The target is a Holliday junction resolvase, an endodeoxyribonuclease that cuts four-way DNA junctions.

Target sequence: MFEPTELMTDLASTLMEELDLTDKDSDIIESEYEKYMDLDSYQKIEFTYYGTPKAQARARITSNFTHFFDPDKSFKQFVNEQVRFAIGNDFKPISKEIYFTARFYRQTPKKLRKKDIVLAELGIIRPTTKPDLDNYEKLFYDALNGFLYTDDGVIIHGNHSKFFSCKPRVEVTILYRK

Starting binder, a 77-residue minibinder: SLYELMLIVKGKSKEEIKKEVAKYLKPLAKELRSEGYSKEDIRWELENVVMQVQGAMGIEDAEFAEEMEKVIDELLQ

Modelled complex:
């Protein structure tokens, strides 16, 4: 969930004065804000893809010119199978607002000093080389689109990070309202 | 499917999981070969199945992965 900034709060207060809201409107606004801030009003889905995170590849046409290879297809299938294992086969895609957190863990370089390997596992030393974080996000959003949620347009909050780990993986947490 | 495999092996012993995964990998390797996948791409698919099962079942020892690599090597000969 998201806390308003000072400017957002100030503008909301100004609007409450300028729009001449009724007492009923004000009560509704307060009630909706309380629900928004209440963790018990949310559902949580957690799952993990095990293995090196994949980034969206540039499309390539094979030597025959008429053959399209989608190198990301199997990755998307594996992601969707992990989702099914976590939530079952009868889950209806989410059509409400989603808060999407993902942590992309790349294999820690073997050449790091021993202390730096530990600092990497703690998330203090992080990858600053390609693949870029947005390419990890694009592929993962595409994998779940139309499966976990109806459209990736429902993702209103993304909190994504890239890390090193001795166990490469992608950890995902989804929050959405009941 | 991987989802079905994971349901079958959930709560099973490491030895039972190895057997079920090997049983799943054999027809998958044949299918991918018939679809024209390269040996390298087939290996990636099979290794990924093992990795997902190992991770989801919480199997931390290296012996599991090593034994599954031997199975994969045999399937790709």
């Amino acid at each position: 969930m998201f806390e308003p900034t000072e400017l957002m709060t100030d503008l909301a207060s100004t609007l409450m004065e300028e729009l001449d809201l009724t007492d009923k409107d004000s009560d509704i606004i307060e009630s909706e804000y309380e629900k928004y801030m209440d963790l018990d009003s949310y559902q949580k889905i957690e799952f993990t893809y095990y293995g090196t995170p994949k980034a969206q590849a540039r499309a390539r046409i094979t030597s025959n010119f008429t053959h399209f290879f989608d190198p990301d297809k199997s990755f998307k299938q594996f992601v969707n199978e992990q989702v099914r294992f976590a939530i079952g086969n009868d889950f209806k895609p989410i059509s409400k607002e989603i808060y999407f957190t993902a942590r992309f863990y790349r294999q820690t370089p073997k050449k790091l000093r021993k202390k730096d390997i530990v600092l990497a596992e703690l998330g203090i030393i992080r990858p600053t080389t390609k693949p870029d974080l947005d390419n990890y996000e694009k592929l993962f959003y595409d994998a779940l689109n139309g499966f976990l949620y109806t459209d990736d347009g429902v993702i209103i909050h993304g909190n994504h990070s890239k890390f090193f780990s001795c166990k490469p993986r992608v950890e995902v947490t989804i929050l959405y309202r009941k | 499917s991987l989802y079905e495999l994971m349901l079958i092996v959930k709560g099973k012993s490491k030895e039972e999981i190895k057997k079920e995964v090997a049983k799943y990998l054999k027809p998958l390797a044949k299918e991918l070969r018939s679809e024209g996948y390269s040996k390298e791409d087939i290996r990636w698919e099979l290794e990924n199945v093992v990795m997902q099962v190992q991770g989801a079942m919480g199997i931390e020892d290296a012996e599991f992965a090593e034994e599954m690599e031997k199975v994969i090597d045999e399937l790709l000969q």

The target's site comprised a helical face (Ser74, Phe78, Glu81, Gln82, Phe85), a strand carrying Tyr49 and Tyr50, and nearby loops. The binder met it mainly through helices 1 and 3. All structures and binding changes here were computed, not measured. Each variant was compared with the reference, the best design up to that point, and every edit was in the binder.

## Glu45Ile

Glu45Ile, within the binding region, had a neutral predicted influence on binding and was not kept. This helix 3 position traded a hydrogen bond to target Ser74 for packing against target Phe69, apparently an even exchange.

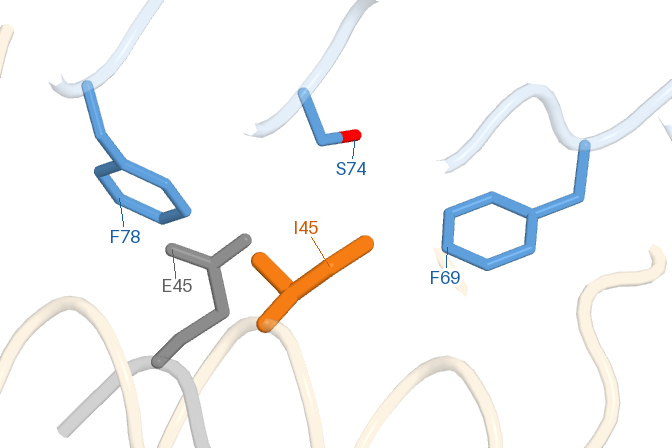
Glu45Ile near target Phe69, Ser74 and Phe78, with the old side chain gray, the new one orange and target residues blue. The close-ups each come from a single predicted structure, whose polar contacts are dashed; only those that persist from model to model count as bonds in the text.

## Val49Glu

Val49Glu was expected to lower affinity sharply. Both side chains lay against target Phe78, which binder Glu45 now also touched. Replacing a nonpolar contact with a carboxylate probably cost hydration that the aromatic ring could not repay.

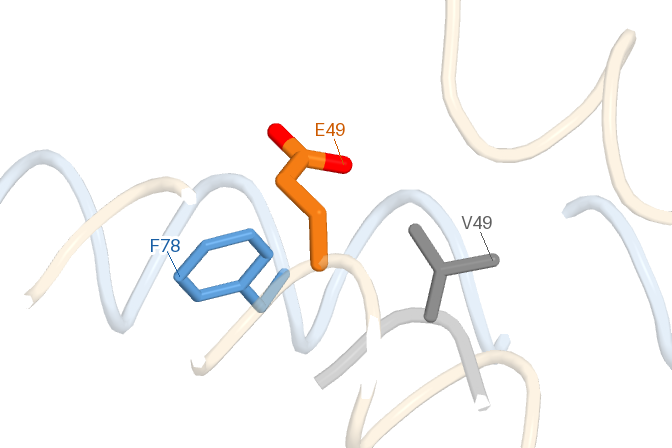
Val49Glu beside target Phe78.

## Asn48Thr

The Asn48Thr variant was predicted to associate more readily and became the reference. Asparagine had hydrogen-bonded to target Tyr49, whereas threonine packed against it, keeping the contact with target Phe78. Its methyl group plausibly suited these aromatic neighbors better than an amide.

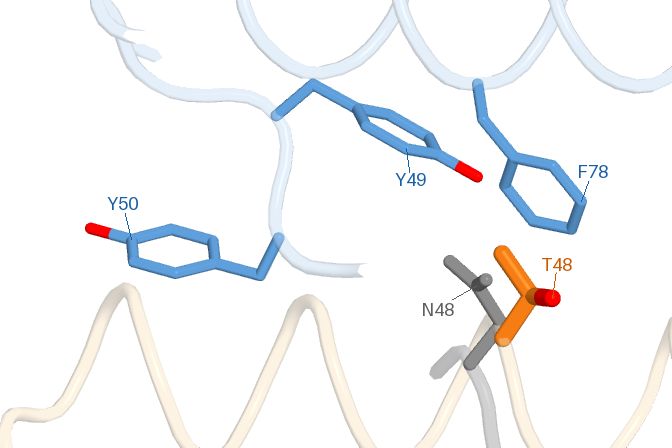
Asn48Thr with target Tyr49, Tyr50 and Phe78.

## Leu7Thr + Asp41Glu + Glu60Met

With Leu7Thr + Asp41Glu + Glu60Met, the modelled interaction was undermined. Binder Glu41 gained a salt bridge to target Arg60, but Thr7 only grazed target Phe85, where leucine had packed, and Met60 gave up the salt bridge to target Lys167. Those losses may have outweighed the gain.

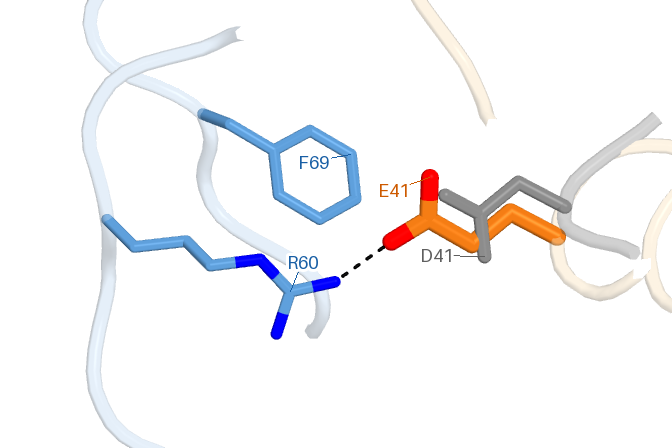
Asp41Glu with target Arg60 and Phe69.

## Ala56Val + Glu63Lys

Ala56Val + Glu63Lys severely compromised predicted affinity. Valine packed against target Tyr50 and Phe85, which alanine had only brushed. Binder position 63, in helix 4, had no lasting contact either way, but binder Glu60 lost its bridge to target Lys167. Crowding or the charge reversal could have been responsible.

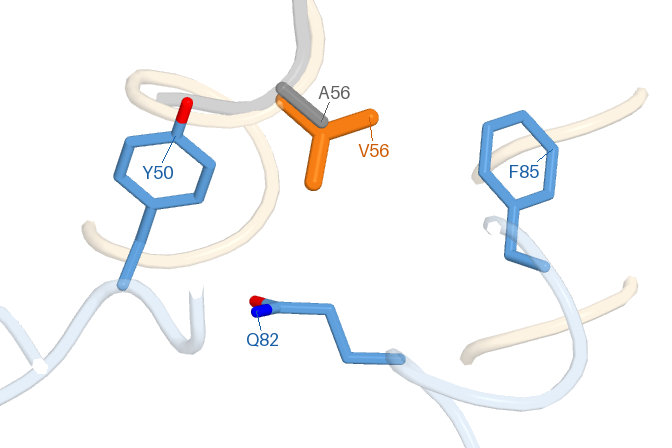
Ala56Val among target Tyr50, Gln82 and Phe85.

## Lys19Ala

For Lys19Ala, the computed verdict was neutral, and the reference stayed. Neither side chain at this helix 2 position made steady contact with the target.

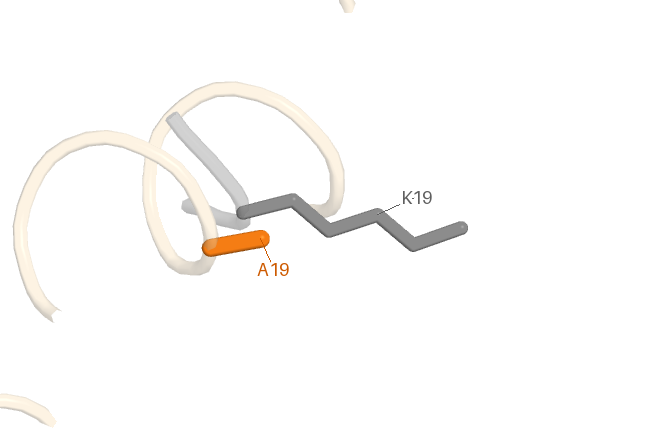
Lys19Ala, with no target residue close enough to draw.

## Met6Arg + Gln52Val

Met6Arg + Gln52Val strongly disfavored predicted binding, leaving no reliable docked arrangement. Binder Met6 had packed on target Gln82 and Phe85. Binder Gln52 had lain against target Tyr49 and Tyr50, hydrogen-bonding to the Tyr50 backbone and Gln82. Burying arginine's charge or substituting a branched, nonpolar valine could each have been disruptive.

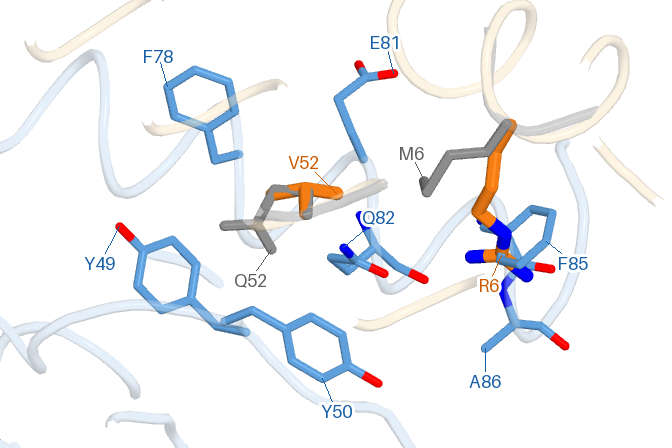
Met6Arg + Gln52Val laid onto the reference pose, near target Tyr49, Tyr50, Gln82 and Phe85.

## Gln52Asn

Gln52Asn was expected to leave affinity intact and was not adopted. The shorter amide kept the bond to the target's Tyr50 backbone and packed on Gln82 instead of hydrogen-bonding to it. Binder Thr48 left target Tyr49, while new backbone hydrogen bonds to target Thr62, Asn64 and Glu81 perhaps compensated.

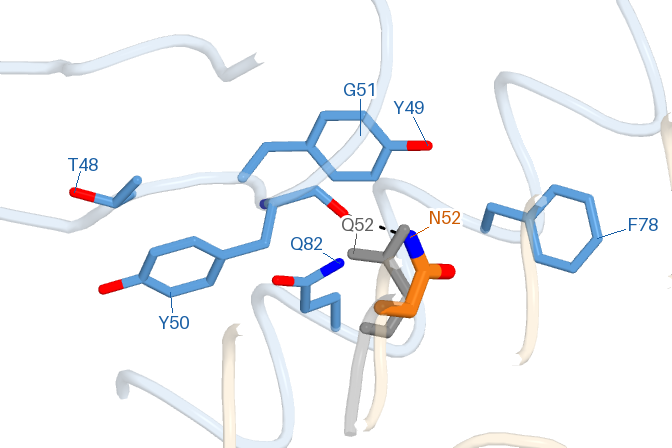
Gln52Asn near target Tyr49, Tyr50 and Gln82.

## Glu45Leu + Met57Ile

The Glu45Leu + Met57Ile variant was predicted to associate far less readily. Leucine replaced the hydrogen bond to target Ser74 with packing on Ser74 and Phe78, and binder Trp44 lost both those contacts, suggesting displacement. Isoleucine also gave up methionine's contact with target Phe85, so either edit could have mattered.

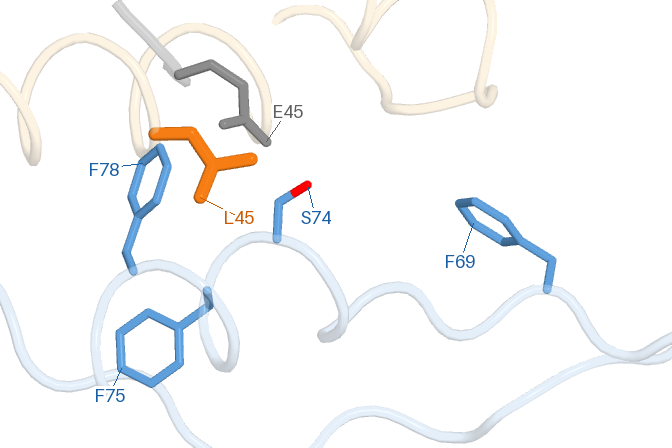
Glu45Leu with target Phe69, Ser74, Phe75 and Phe78.

## Met51Ala + Gln52Lys

Due to Met51Ala + Gln52Lys, the modelled interaction was badly undermined, with no dependable pose. Alanine removed most of a side chain that had covered target Tyr50 and Gly51. Lysine brought a charge where glutamine had made neutral hydrogen bonds. Their effects could not be separated.

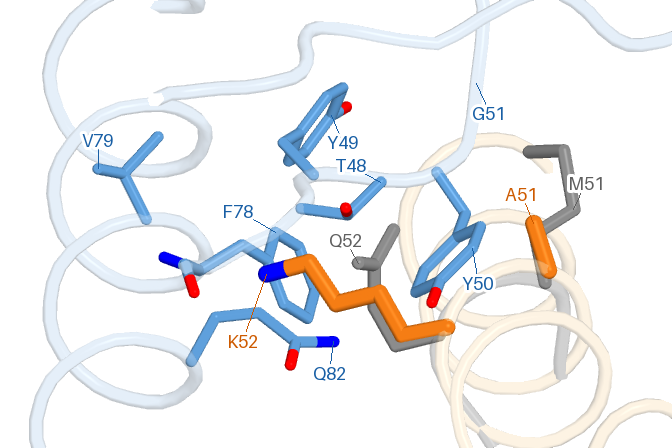
Met51Ala + Gln52Lys laid onto the reference pose, near target Tyr50, Gly51 and Gln82.

## Gly36Ala + Gln52Ile + Gly55Ala

Gly36Ala + Gln52Ile + Gly55Ala greatly compromised predicted affinity, and the placement became uncertain. Binder Gly36, in a loop, had made no steady contact, but the Gly55 backbone had hydrogen-bonded to target Tyr50. An added methyl there, beside an isoleucine lacking glutamine's hydrogen bonds, may have crowded the target strand.

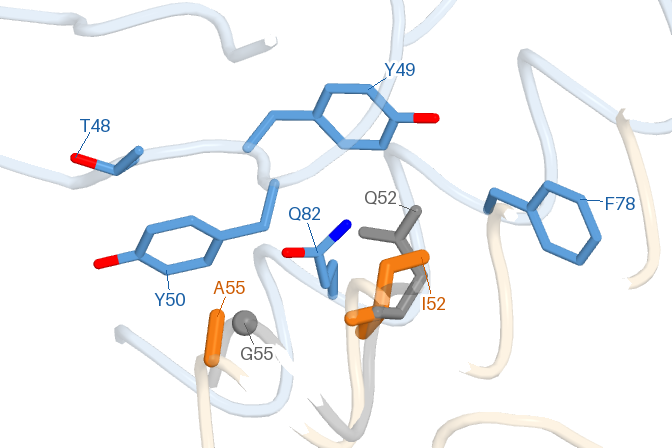
Gln52Ile and Gly55Ala near target Tyr49, Tyr50 and Gln82.

## Glu45Asp

For Glu45Asp, the computed verdict was a large loss. Aspartate kept the hydrogen bond to target Ser74 but also pressed on target Phe78, while binder Trp44 left target Ser74 and picked up Lys54. As with leucine, and unlike isoleucine, contact with Phe78 accompanied a shift of Trp44, which may explain the cost.

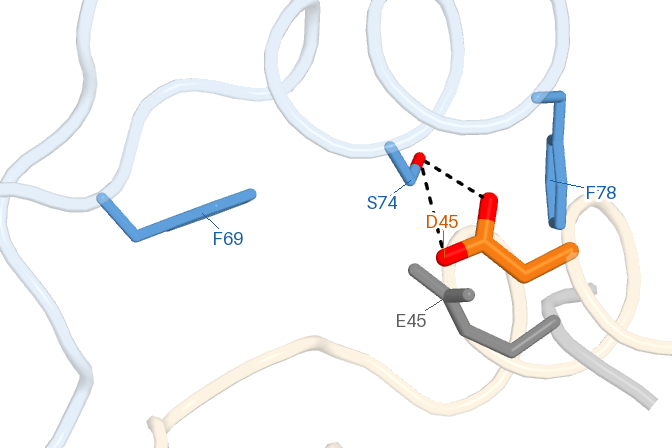
Glu45Asp with target Phe69, Ser74 and Phe78.

## Tyr3Ser + Gln52Val

Tyr3Ser + Gln52Val strongly disfavored predicted binding and gave no trustworthy pose. Binder Tyr3, in helix 1, had covered target Arg84, Phe85 and Asn89, a span too wide for serine. Valine again removed the amide at binder position 52, although it was never tried alone.

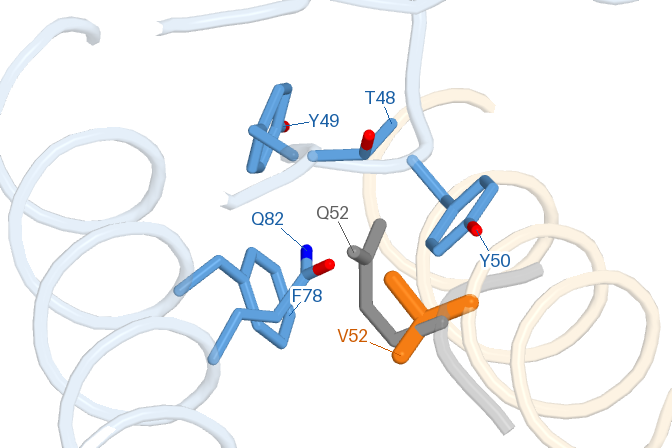
Gln52Val near target Tyr49, Tyr50, Phe78 and Gln82.

## Tyr3His + Asp41Tyr + Gly55Phe

Tyr3His + Asp41Tyr + Gly55Phe was expected to lower affinity steeply, with no convincing docking. Histidine shrank the ring on target Phe85, tyrosine added bulk by target Phe69, and phenylalanine filled a spot where glycine had closely approached target Tyr50. A clash there was plausible but unproven.

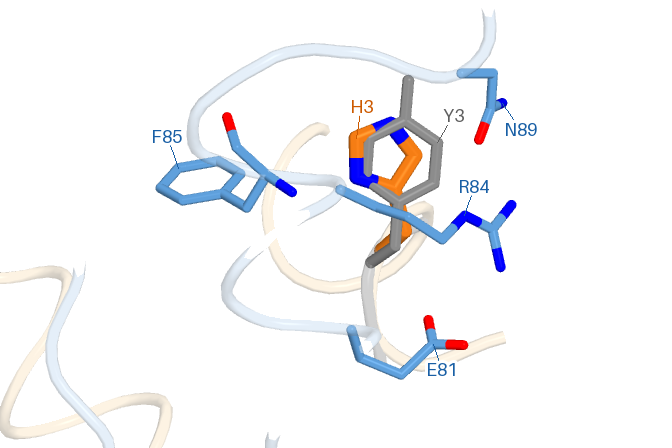
Tyr3His laid onto the reference pose, near target Glu81, Arg84, Phe85 and Asn89.

## Tyr3Phe + Asp41Glu

The Tyr3Phe + Asp41Glu variant was predicted to associate much less readily. Phenylalanine kept tyrosine's contacts and added packing on target Glu81, while glutamate again bridged to target Arg60. The contacts did not explain the drop.

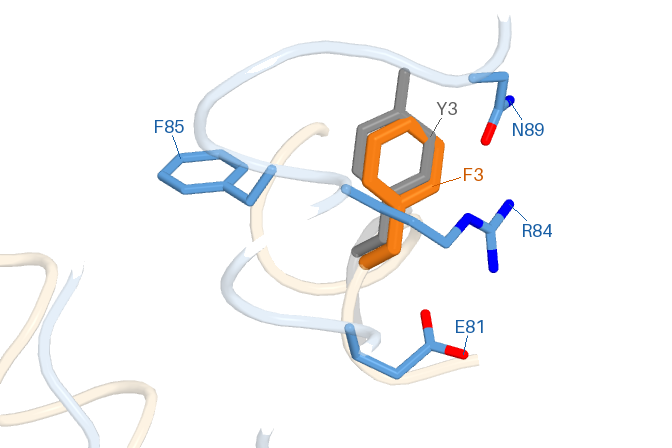
Tyr3Phe with target Glu81, Arg84, Phe85 and Asn89.

## Ser1Gly + Glu45Ile + Gln52Ala

With Ser1Gly + Glu45Ile + Gln52Ala, the modelled interaction was reinforced, and all three edits entered the reference. Binder position 1 still only grazed target Glu81, and Ile45 packed on target Phe69. Ala52 dropped glutamine's hydrogen bonds and simply rested on target Gln82.

Elsewhere, binder Leu2 and Ser34 gained backbone hydrogen bonds to target Glu81 and Asn64, respectively, while binder Thr48 left target Tyr49 and binder Glu60 lost its salt bridge. The small alanine may have let the binder settle differently, but no single edit could be credited.

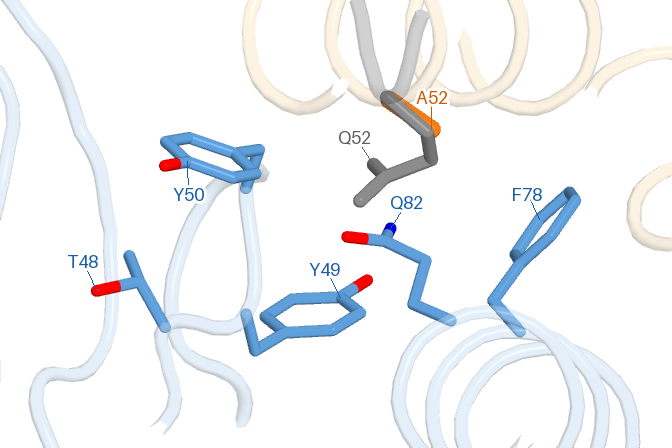
Gln52Ala near target Tyr49, Tyr50, Phe78 and Gln82.

## Glu4Ala + Met57Ile

Glu4Ala + Met57Ile compromised predicted affinity. Alanine removed a like charge near target Glu81, which should ordinarily help, but binder Leu2 and Tyr3 lost their backbone bonds to that residue. Isoleucine again lacked methionine's contact with target Phe85, and binder Lys10 left that ring too. Those losses probably dominated.

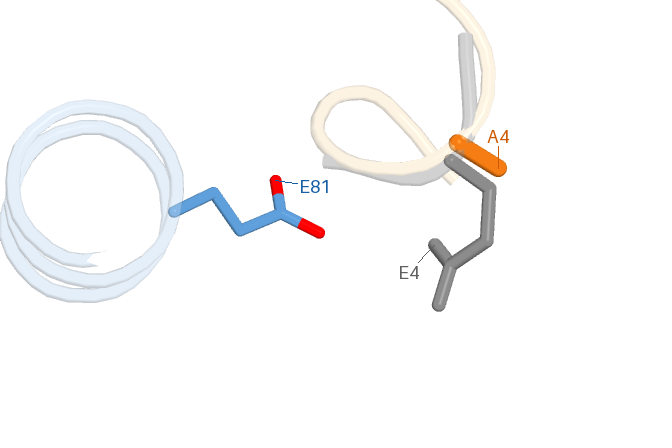
Glu4Ala beside target Glu81.

## Glu35Lys + Ala56Asn

For Glu35Lys + Ala56Asn, the computed verdict was a gain, and both were kept. Lys35, in helix 2, retained packing on target His67 and a backbone bond to target Thr62, but lost one to Asn64. Asn56 kept alanine's contact with target Phe85, added Tyr50, and hydrogen-bonded to target Gln82. That bond, impossible for valine's side chain, may have helped, though neither edit was isolated.

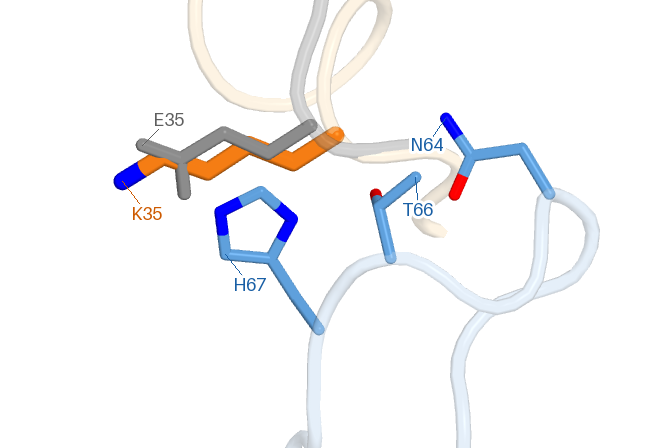
Glu35Lys near target Asn64, Thr66 and His67.

## What the target wants

The best design carried Ser1Gly + Glu35Lys + Glu45Ile + Asn48Thr + Gln52Ala + Ala56Asn. It was predicted to bind far better than the start, with a confidently modelled interface.

Final sequence: GLYELMLIVKGKSKEEIKKEVAKYLKPLAKELRSKGYSKEDIRWILETVVMAVQGNMGIEDAEFAEEMEKVIDELLQ

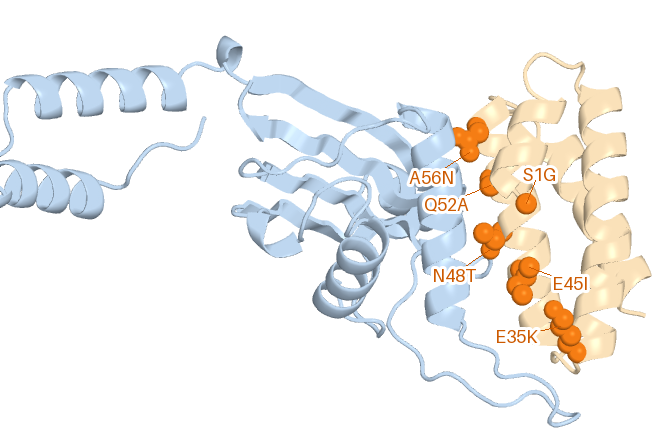
The final complex, target pale blue and binder pale orange, with side chains that differ from the start as orange spheres.

The predictions favored largely nonpolar cover for two target rings. Binder Leu2, Trp44, Thr48 and Val49 covered Phe78, while binder Tyr3, Met6, Leu7, Lys10, Asn56 and Met57 surrounded Phe85. Trp44 also reached target Phe69, Pro71 and Phe75, and binder Asp41 paired with target Arg60. Threonine at binder position 48 was the only edit to show a gain alone.

Near target Tyr50 and Gln82, the favored combination was alanine at binder position 52, glycine at 55 and a hydrogen-bonding asparagine at 56. Binder position 45 accepted glutamate or isoleucine.

The clearest things to avoid were glutamate at binder position 49 and aspartate at 45. On evidence from combined edits only, the predictions also discouraged valine, isoleucine or lysine at 52, any side chain at 55, isoleucine at 57, and replacing Tyr3 or Asp41.